The site on the target, a metazoan ubiquitin-like protein, posed a mixed chemical problem: a binder had to cover hydrophobic strand residues while accommodating exposed backbone groups and a rim of charged side chains. Everything said here about structures and binding came from computational prediction, not measurement.

Target sequence: MRSRNIPTNKINLRLILVSGKTKEFLFRPSDSAGDIAQTVFEKWPEDWAEEAVAKAENLRLIYQGRFLQSNVTLRALGLPFGKTTVMHLVLRENLPEPNSQDQRQKSEGGRCSCCSASCCIL

Starting nanobody, numbered sequentially along the chain: QVQLQESGGGLVQAGGSLRLSCAASGSSISDYLVGWYRQAPGKQRELLASISADGITLYADSVKDRFTISRDNAKNTVYLQINSLKPEDTAVYYCNSLAARISDGDDLYWGQGTQVTVSS

Structure prediction before any mutation:
Amino acid sequence: MRSRNIPTNKINLRLILVSGKTKEFLFRPSDSAGDIAQTVFEKWPEDWAEEAVAKAENLRLIYQGRFLQSNVTLRALGLPFGKTTVMHLVLRENLPEPNSQDQRQKSEGGRCSCCSASCCIL
Amino acid sequence: QVQLQESGGGLVQAGGSLRLSCAASGSSISDYLVGWYRQAPGKQRELLASISADGITLYADSVKDRFTISRDNAKNTVYLQINSLKPEDTAVYYCNSLAARISDGDDLYWGQGTQVTVSS
């Protein structure tokens, strides 16, 4: 019996980078796209070191040409047990913090809510 | 901005072959992963094949013996050779491109599609 057999109660994902590097991971049907991103971030393969990201939120999964929302479970996708499912993994460069936008806007407008210099020339 | 144009579809008899083209413009496709997909009426879009920036190919099990993906970066084009066509291969065929790193606006780069119709 080959040791590569996929357990009948798990879903095997082959994640593929744009470079073509791949790695397979086993997940439960209850795991969400966000859970998968976190697990892959924590178990980042050594040969992917050149593509490392700062946080799990920088990882986005693509299945059948669509980005998966973080709350989508593998069960919701109806993926087969005992078979390998391919997903592409892409790396987001930037995720602006909502607080950083609010802080920057609040900081700029702390004395005056006007957008123009003529309004605030006082 | 990468813009994609699919071509090479048409009407073909069962057992026939077509070569589909995914021509990119606006910027070089050489650092992108390109995927070929299809969507039949009433069905979800499915991935058929992809080719990485380094030329690593992947195929869906349903087509791996009949379809071949290739890239020609000098022509800024990715091809899908589709052989031994069957009526169930009838669909609109699409390509998209995927950068290794993406910014805000998680849009994929999509082509407009090319119709493949296989008669029995």
């Amino acid at each position: 019996m080959r040791s590569r057999n996929i357990p009948t109660n798990k879903i095997n994902l082959r994640l593929i980078l744009v470079s073509g590097k791949t790695k397979e991971f086993l997940f439960r049907p209850s795991d969400s796209a966000g859970d998968i991103a976190q697990t892959v971030f924590e178990k980042w393969p050594e040969d992917w070191a050149e593509e490392a990201v700062a946080k799990a939120e920088n990882l986005r999964l693509i299945y059948q040409g669509r980005f998966l929302q973080s709350n989508v479970t593998l069960r919701a996708l109806g993926l087969p047990f005992g078979k390998t499912t391919v997903m592409h993994l892409v790396l987001r460069e930037n995720l602006p913090e909502p607080n950083s936008q609010d802080q920057r806007q609040k900081s700029e407008g702390g004395r005056c809510s006007c957008c123009s210099a003529s309004c605030c020339i006082l | 901005q990468v813009q994609l144009q699919e071509s090479g579809g048409g009407l073909v008899q069962a057992g026939g072959s077509l070569r589909l083209s995914c021509a990119a413009s606006g910027s070089s496709i050489s650092d992108y992963l390109v995927g070929w997909y299809r969507q039949a009426p009433g069905k979800q879009r499915e991935l058929l094949a992809s080719i990485s920036a380094d030329g690593i190919t992947l195929y869906a099990d349903s087509v791996k013996d009949r379809f071949t993906i290739s890239r020609d970066n000098a022509k800024n084009t990715v091809y899908l050779q589709i052989n031994s066509l069957k009526p169930e291969d009838t669909a609109v065929y699409y390509c998209n491109s995927l950068a290794a790193r993406i910014s805000d606006g998680d849009d994929l780069y999509w082509g407009q599609g090319t119709q493949v119709t296989v008669s029995s």

Initially, binder Leu33 and Leu98 lay against target His88, CDR2 met the target stretch from Ile16 to Gly20, and CDR3 formed backbone hydrogen bonds with target Leu91 and Glu93. Each variant was made from the running best, at first this starting design.

For the variant combining Ser52→Glu and Leu58→Phe in CDR2 with Asp107→Ser in CDR3, predicted binding deteriorated sharply. Ser52 had hydrogen-bonded to the backbone of target Ser19, whereas glutamate only rested against Ser19 and Gly20. Phe58 kept target Ile16 but exchanged Val86 for Gly20 and Thr22, and binder Leu98 lost target His88. Position 107 still only grazed target Phe67. No single edit could be blamed.

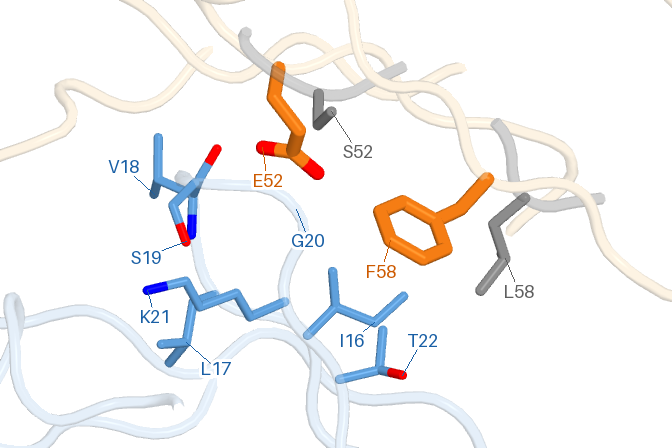
Ser52→Glu and Leu58→Phe near target Ile16, Ser19, Gly20 and Thr22, with old side chains gray, new ones orange and target residues blue. These views use one predicted model apiece and draw its polar contacts as dashes; some don't hold up in repeat predictions, and the text doesn't count them.

Relative to the running best, Ser52→Leu, Leu58→Trp and Asp104→Tyr made the modelled interaction much weaker. Leu52 touched target Val18 and Gly20 but could not supply serine's hydrogen bond, and binder Ile56 lost target Gly20. Trp58 retained target Ile16 and Val86. Tyr104, in CDR3, lay more closely against target Arg92 and Pro96 than aspartate had, without rescuing the combination.

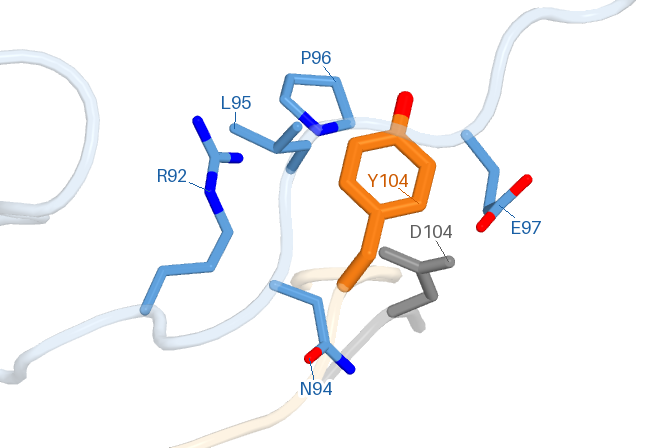
Asp104→Tyr beside target Arg92, Asn94 and Pro96.

With Ser52→Asp alone, the running best was expected to remain by far the better binder. The variant could not be placed reliably on the target. Unlike a serine hydroxyl, a carboxylate cannot donate a hydrogen bond, so it was probably a poor partner for the backbone at target Ser19.

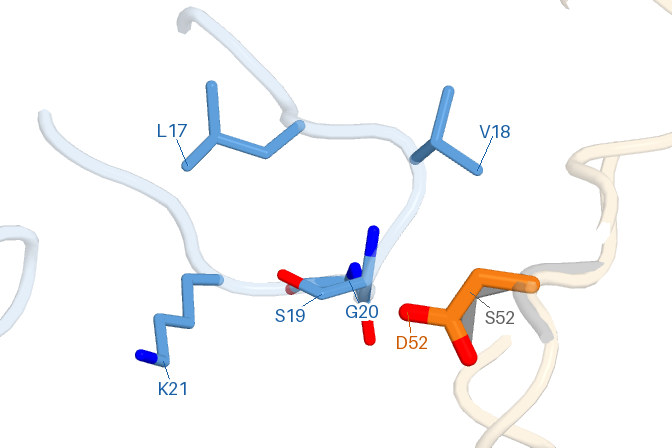
Ser52→Asp, overlaid on the earlier pose, near target Val18, Ser19 and Gly20.

Predicted affinity following Ser50→Leu in CDR2 and Asp107→Ile turned out far lower. The original residues had only brushed target His88 and Phe67, respectively, and no dependable binding geometry emerged for the variant. Leucine may have crowded His88, but the edits were not separated.

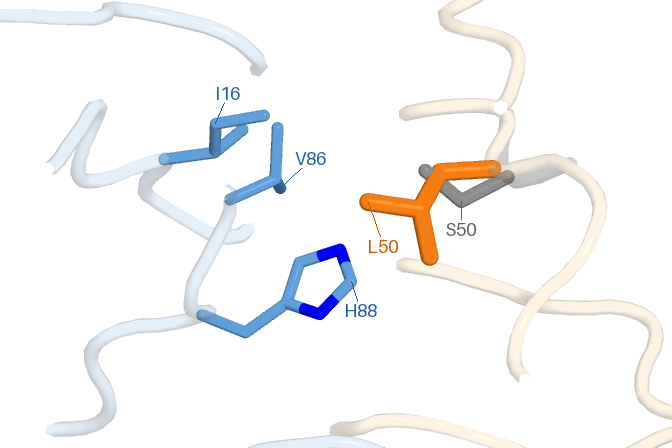
Ser50→Leu, superimposed on the earlier pose, near target Ile16, Val86 and His88.

The Leu108→Phe variant, altered in CDR3, was set against the running best, and its computed binding was inferior. Leucine had lain against target Gly65 and Phe67, and phenylalanine added Ile62 and Arg66. Wider contact did not explain the decline, though the rigid ring may have fitted this loop less well.

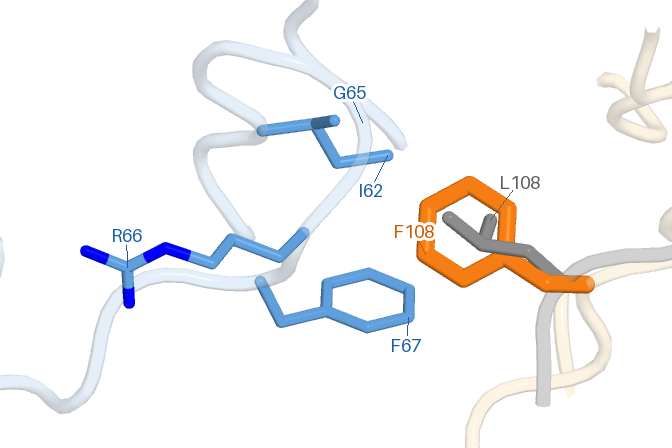
Leu108→Phe among target Ile62, Gly65, Arg66 and Phe67, with the old binder overlaid on the new pose.

For the CDR2 variant carrying Ser50→Leu, Ile56→Met and Leu58→Asp, binding probably deteriorated greatly. Its position on the target was too uncertain to show what became of the contacts of Ile56 with target Gly20, or of Leu58 with target Ile16 and Val86. The recurrence of Ser50→Leu made that edit a suspect without isolating it.

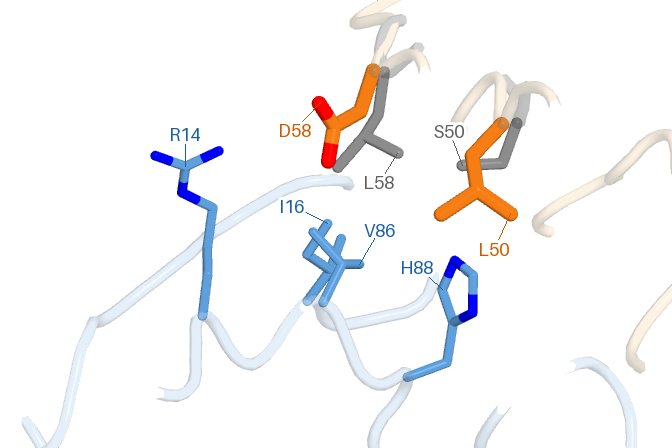
Leu58→Asp and Ser50→Leu, overlaid on the earlier pose, near target Arg14, Ile16, Val86 and His88.

Relative to the running best, Asp106→Gln made the predicted interaction neither appreciably stronger nor weaker. Both side chains only skimmed target Phe67, suggesting that the charge at this CDR3 position mattered little. The edit was not retained.

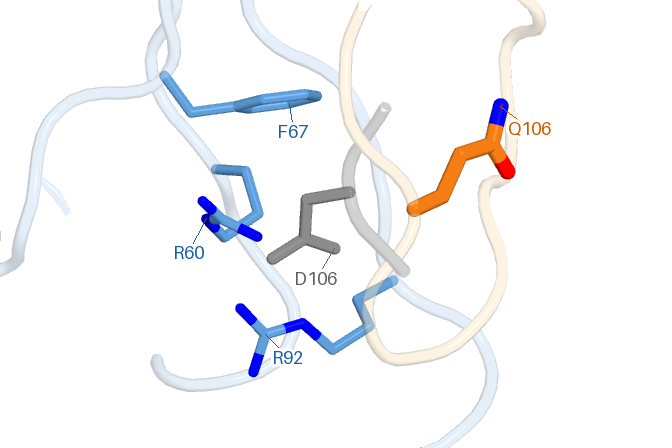
Asp106→Gln near target Arg60, Phe67 and Arg92.

With Ser52→Asn, the running best was expected to be roughly matched as a binder. Asparagine preserved the hydrogen bond to the backbone of target Ser19 and added one to that of Val18, while binder Leu98 lost target Ile62 and His88. A neutral donor apparently suited this position where the similarly sized aspartate had not. Serine stayed.

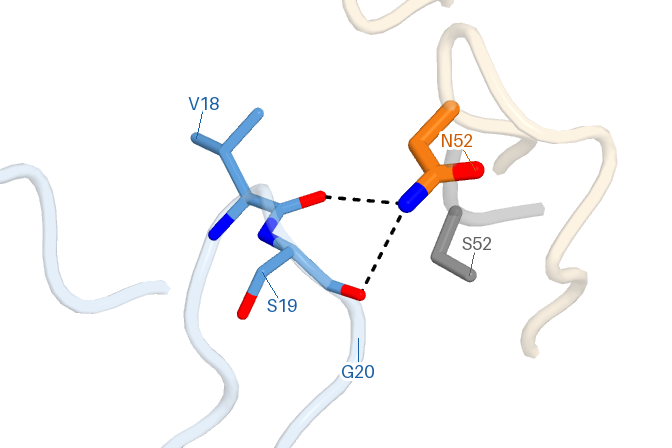
Ser52→Asn beside target Val18, Ser19 and Gly20.

Computed affinity following Leu33→Arg in CDR1 turned out much lower. Leucine had sat against target Val18 and His88, but the variant bound in a different orientation, with arginine only grazing target Glu42, Trp44 and Glu46. The original, largely nonpolar contact probably could not accommodate a long, charged side chain.

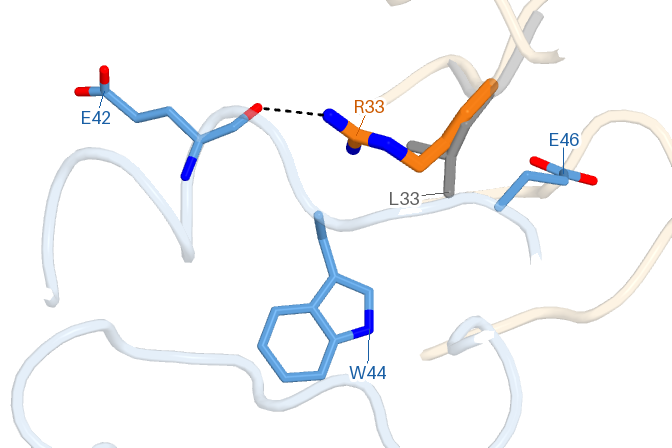
Leu33→Arg near target Glu42, Trp44 and Glu46, with the old binder overlaid on the new pose.

The variant with Ser52→Leu alone was compared with the running best, and its predicted binding was far inferior. Leucine traded the hydrogen bond to target Ser19 for contact with Ile16 and Gly20, and binder Leu58 lost target Val86. Taken together, the variants at position 52 suggested that a compact, neutral, polar side chain fitted best against this backbone.

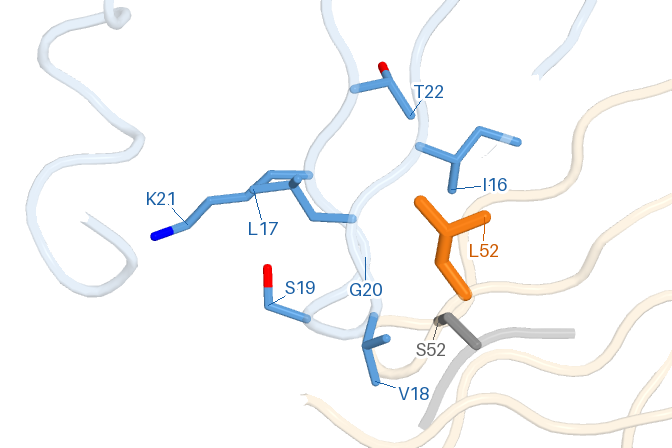
Ser52→Leu near target Ile16, Ser19 and Gly20.

For the variant joining Ser50→Tyr with Asn96→Arg and Leu98→Asn in CDR3, modelled binding deteriorated severely. No trustworthy complex was obtained. Leu98 had covered target Ile62, His88 and Val90, a largely hydrophobic patch that asparagine would suit poorly. Bulkier residues at positions 50 and 96, previously in slight contact with target His88 and Gly65, could equally have been responsible.

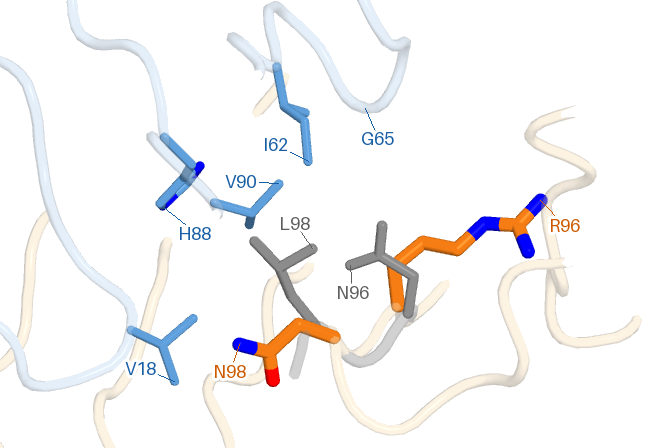
Leu98→Asn and Asn96→Arg, superimposed on the earlier pose, near target Ile62, Gly65, His88 and Val90.

Relative to the running best, Asp31→Tyr left the predicted interaction about as strong as before. Either residue made only marginal contact with target Val18, so this CDR1 position appeared peripheral. The edit was not kept.

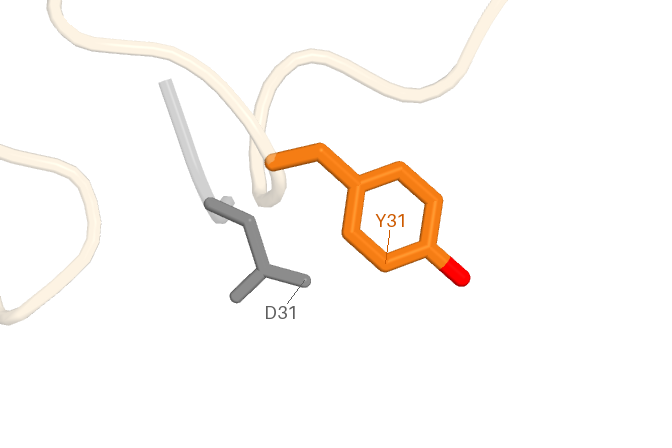
Asp31→Tyr, with no target residue close enough to be drawn.

With Ile56→Ser, Ala100→Ser and Leu108→Ile, the running best was expected to be outperformed as a binder. Ser56 largely withdrew from target Gly20. Binder Ser52 lost its hydrogen bond to target Ser19, but binder Asp54 now lay against Ser19 and bonded to it backbone to backbone. In CDR3, Ser100 kept alanine's contact with target Val18 and backbone bond with Leu91, while Ile108 exchanged target Gly65 for Ile62 and kept Phe67. Closer backbone pairing or a better aliphatic fit may have helped, though no edit was isolated. All three entered the new running best.

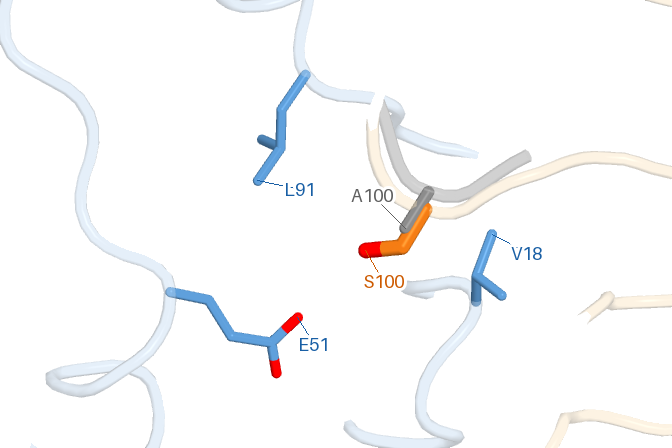
Ala100→Ser near target Val18, Glu51 and Leu91.

Predicted affinity following Ala53→Tyr, Ser56→Ala and Arg101→His turned out far lower. Tyr53, in CDR2, touched target Val18 and Ser19 but lacked alanine's backbone bond to Val18. Binder Asp54 lost its hold on target Ser19, and binder Ser100 its contact with target Val18. Ala56 still only brushed target Gly20, and His101 kept arginine's contacts with target Leu91 and Glu93. The aromatic ring plausibly pushed the backbones apart, although it was never tested alone.

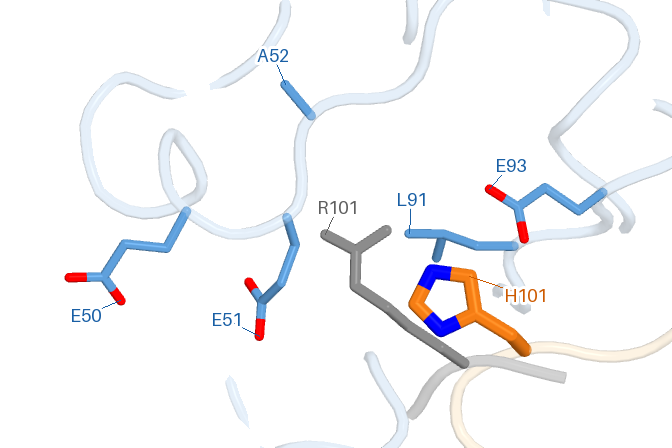
Arg101→His near target Glu51, Leu91 and Glu93.

The Tyr32→Leu variant, altered in CDR1, was set against the running best, and its computed binding was superior. Both residues only grazed target Val18, and a hydrogen bond that binder Ser50 had formed with target His88 disappeared, so the contacts did not explain the gain. The edit was carried forward.

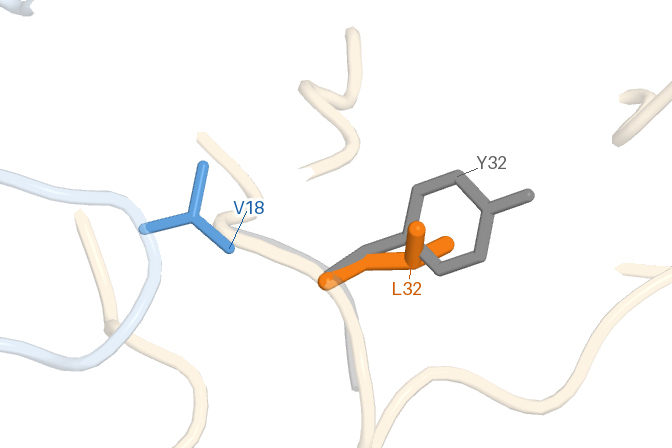
Tyr32→Leu beside target Val18.

For the CDR3 variant with Ala99→Asp and Arg101→Pro, binding probably deteriorated steeply. Its placement on the target was unresolved. Aspartate put a charge where alanine had lightly touched target Val18 and Val90. Proline removed the salt bridge that Arg101 made with target Glu93, and may have distorted the segment paired with target Leu91. Either edit could have sufficed.

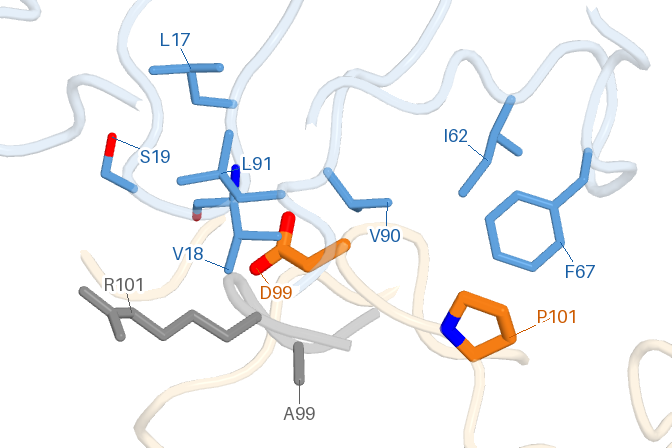
Arg101→Pro and Ala99→Asp, overlaid on the earlier pose, near target Val18, Val90 and Leu91.

Relative to the running best, Asp31→Asn with Leu58→Asp made the predicted interaction stronger. Asn31 remained at the fringe of target Val18. Asp58 gave up leucine's contact with target Val86, kept Ile16 and formed a salt bridge with Arg14. That charge pairing was the likelier source of the gain, although it was not isolated. The earlier failure of a variant containing Leu58→Asp may therefore have reflected its companion edits. Both edits were retained.

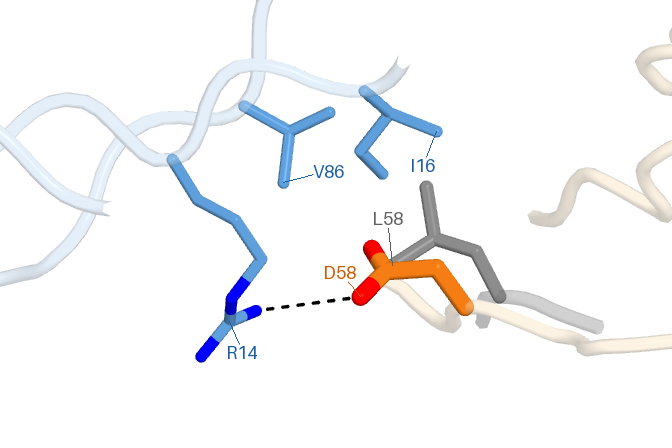
Leu58→Asp near target Arg14, Ile16 and Val86.

This variant was the best overall, carrying Asp31→Asn, Tyr32→Leu, Ile56→Ser, Leu58→Asp, Ala100→Ser and Leu108→Ile. Its interface was modelled with confidence, and it was predicted to bind far better than the starting design.

Final sequence: QVQLQESGGGLVQAGGSLRLSCAASGSSISNLLVGWYRQAPGKQRELLASISADGSTDYADSVKDRFTISRDNAKNTVYLQINSLKPEDTAVYYCNSLASRISDGDDIYWGQGTQVTVSS

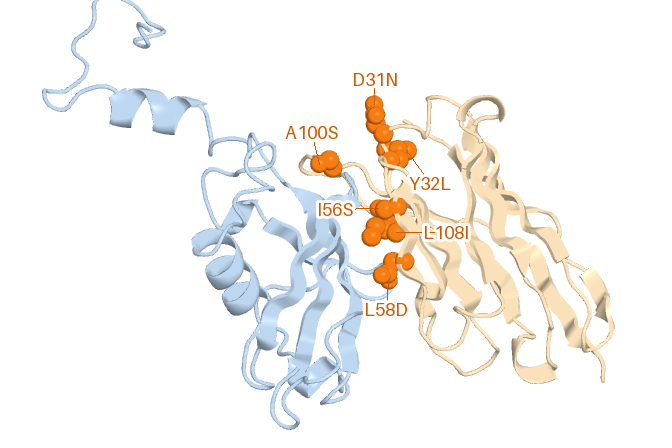
The whole final complex, with the target pale blue, the binder pale orange and side chains differing from the start shown as orange spheres.

The predictions favored an aliphatic center, with binder Leu33, Leu98, Ile102 and Ile108 covering target Val18, Ile62, Phe67, His88 and Val90, and framework Tyr37, Leu47 and Trp110 meeting the target's Gln64–Gly65 turn. Backbone bonds joined binder Ala53 and Asp54 to target Val18 and Ser19, and binder Ser100 and Ile102 to target Leu91. At the rim, the favored design paired opposite charges: binder Asp58, Arg101 and Asp104 with target Arg14, Glu93 and Arg92, respectively. Position 52 preferred serine or asparagine, while 31 and 106 tolerated change. The predictions argued against leucine or an acid at 52, arginine at 33 and phenylalanine at 108. Less certainly, because these came only in combinations, they also disfavored bulk at 50 or 53, aromatics at 58, polarity at 98, charge at 99 and proline at 101.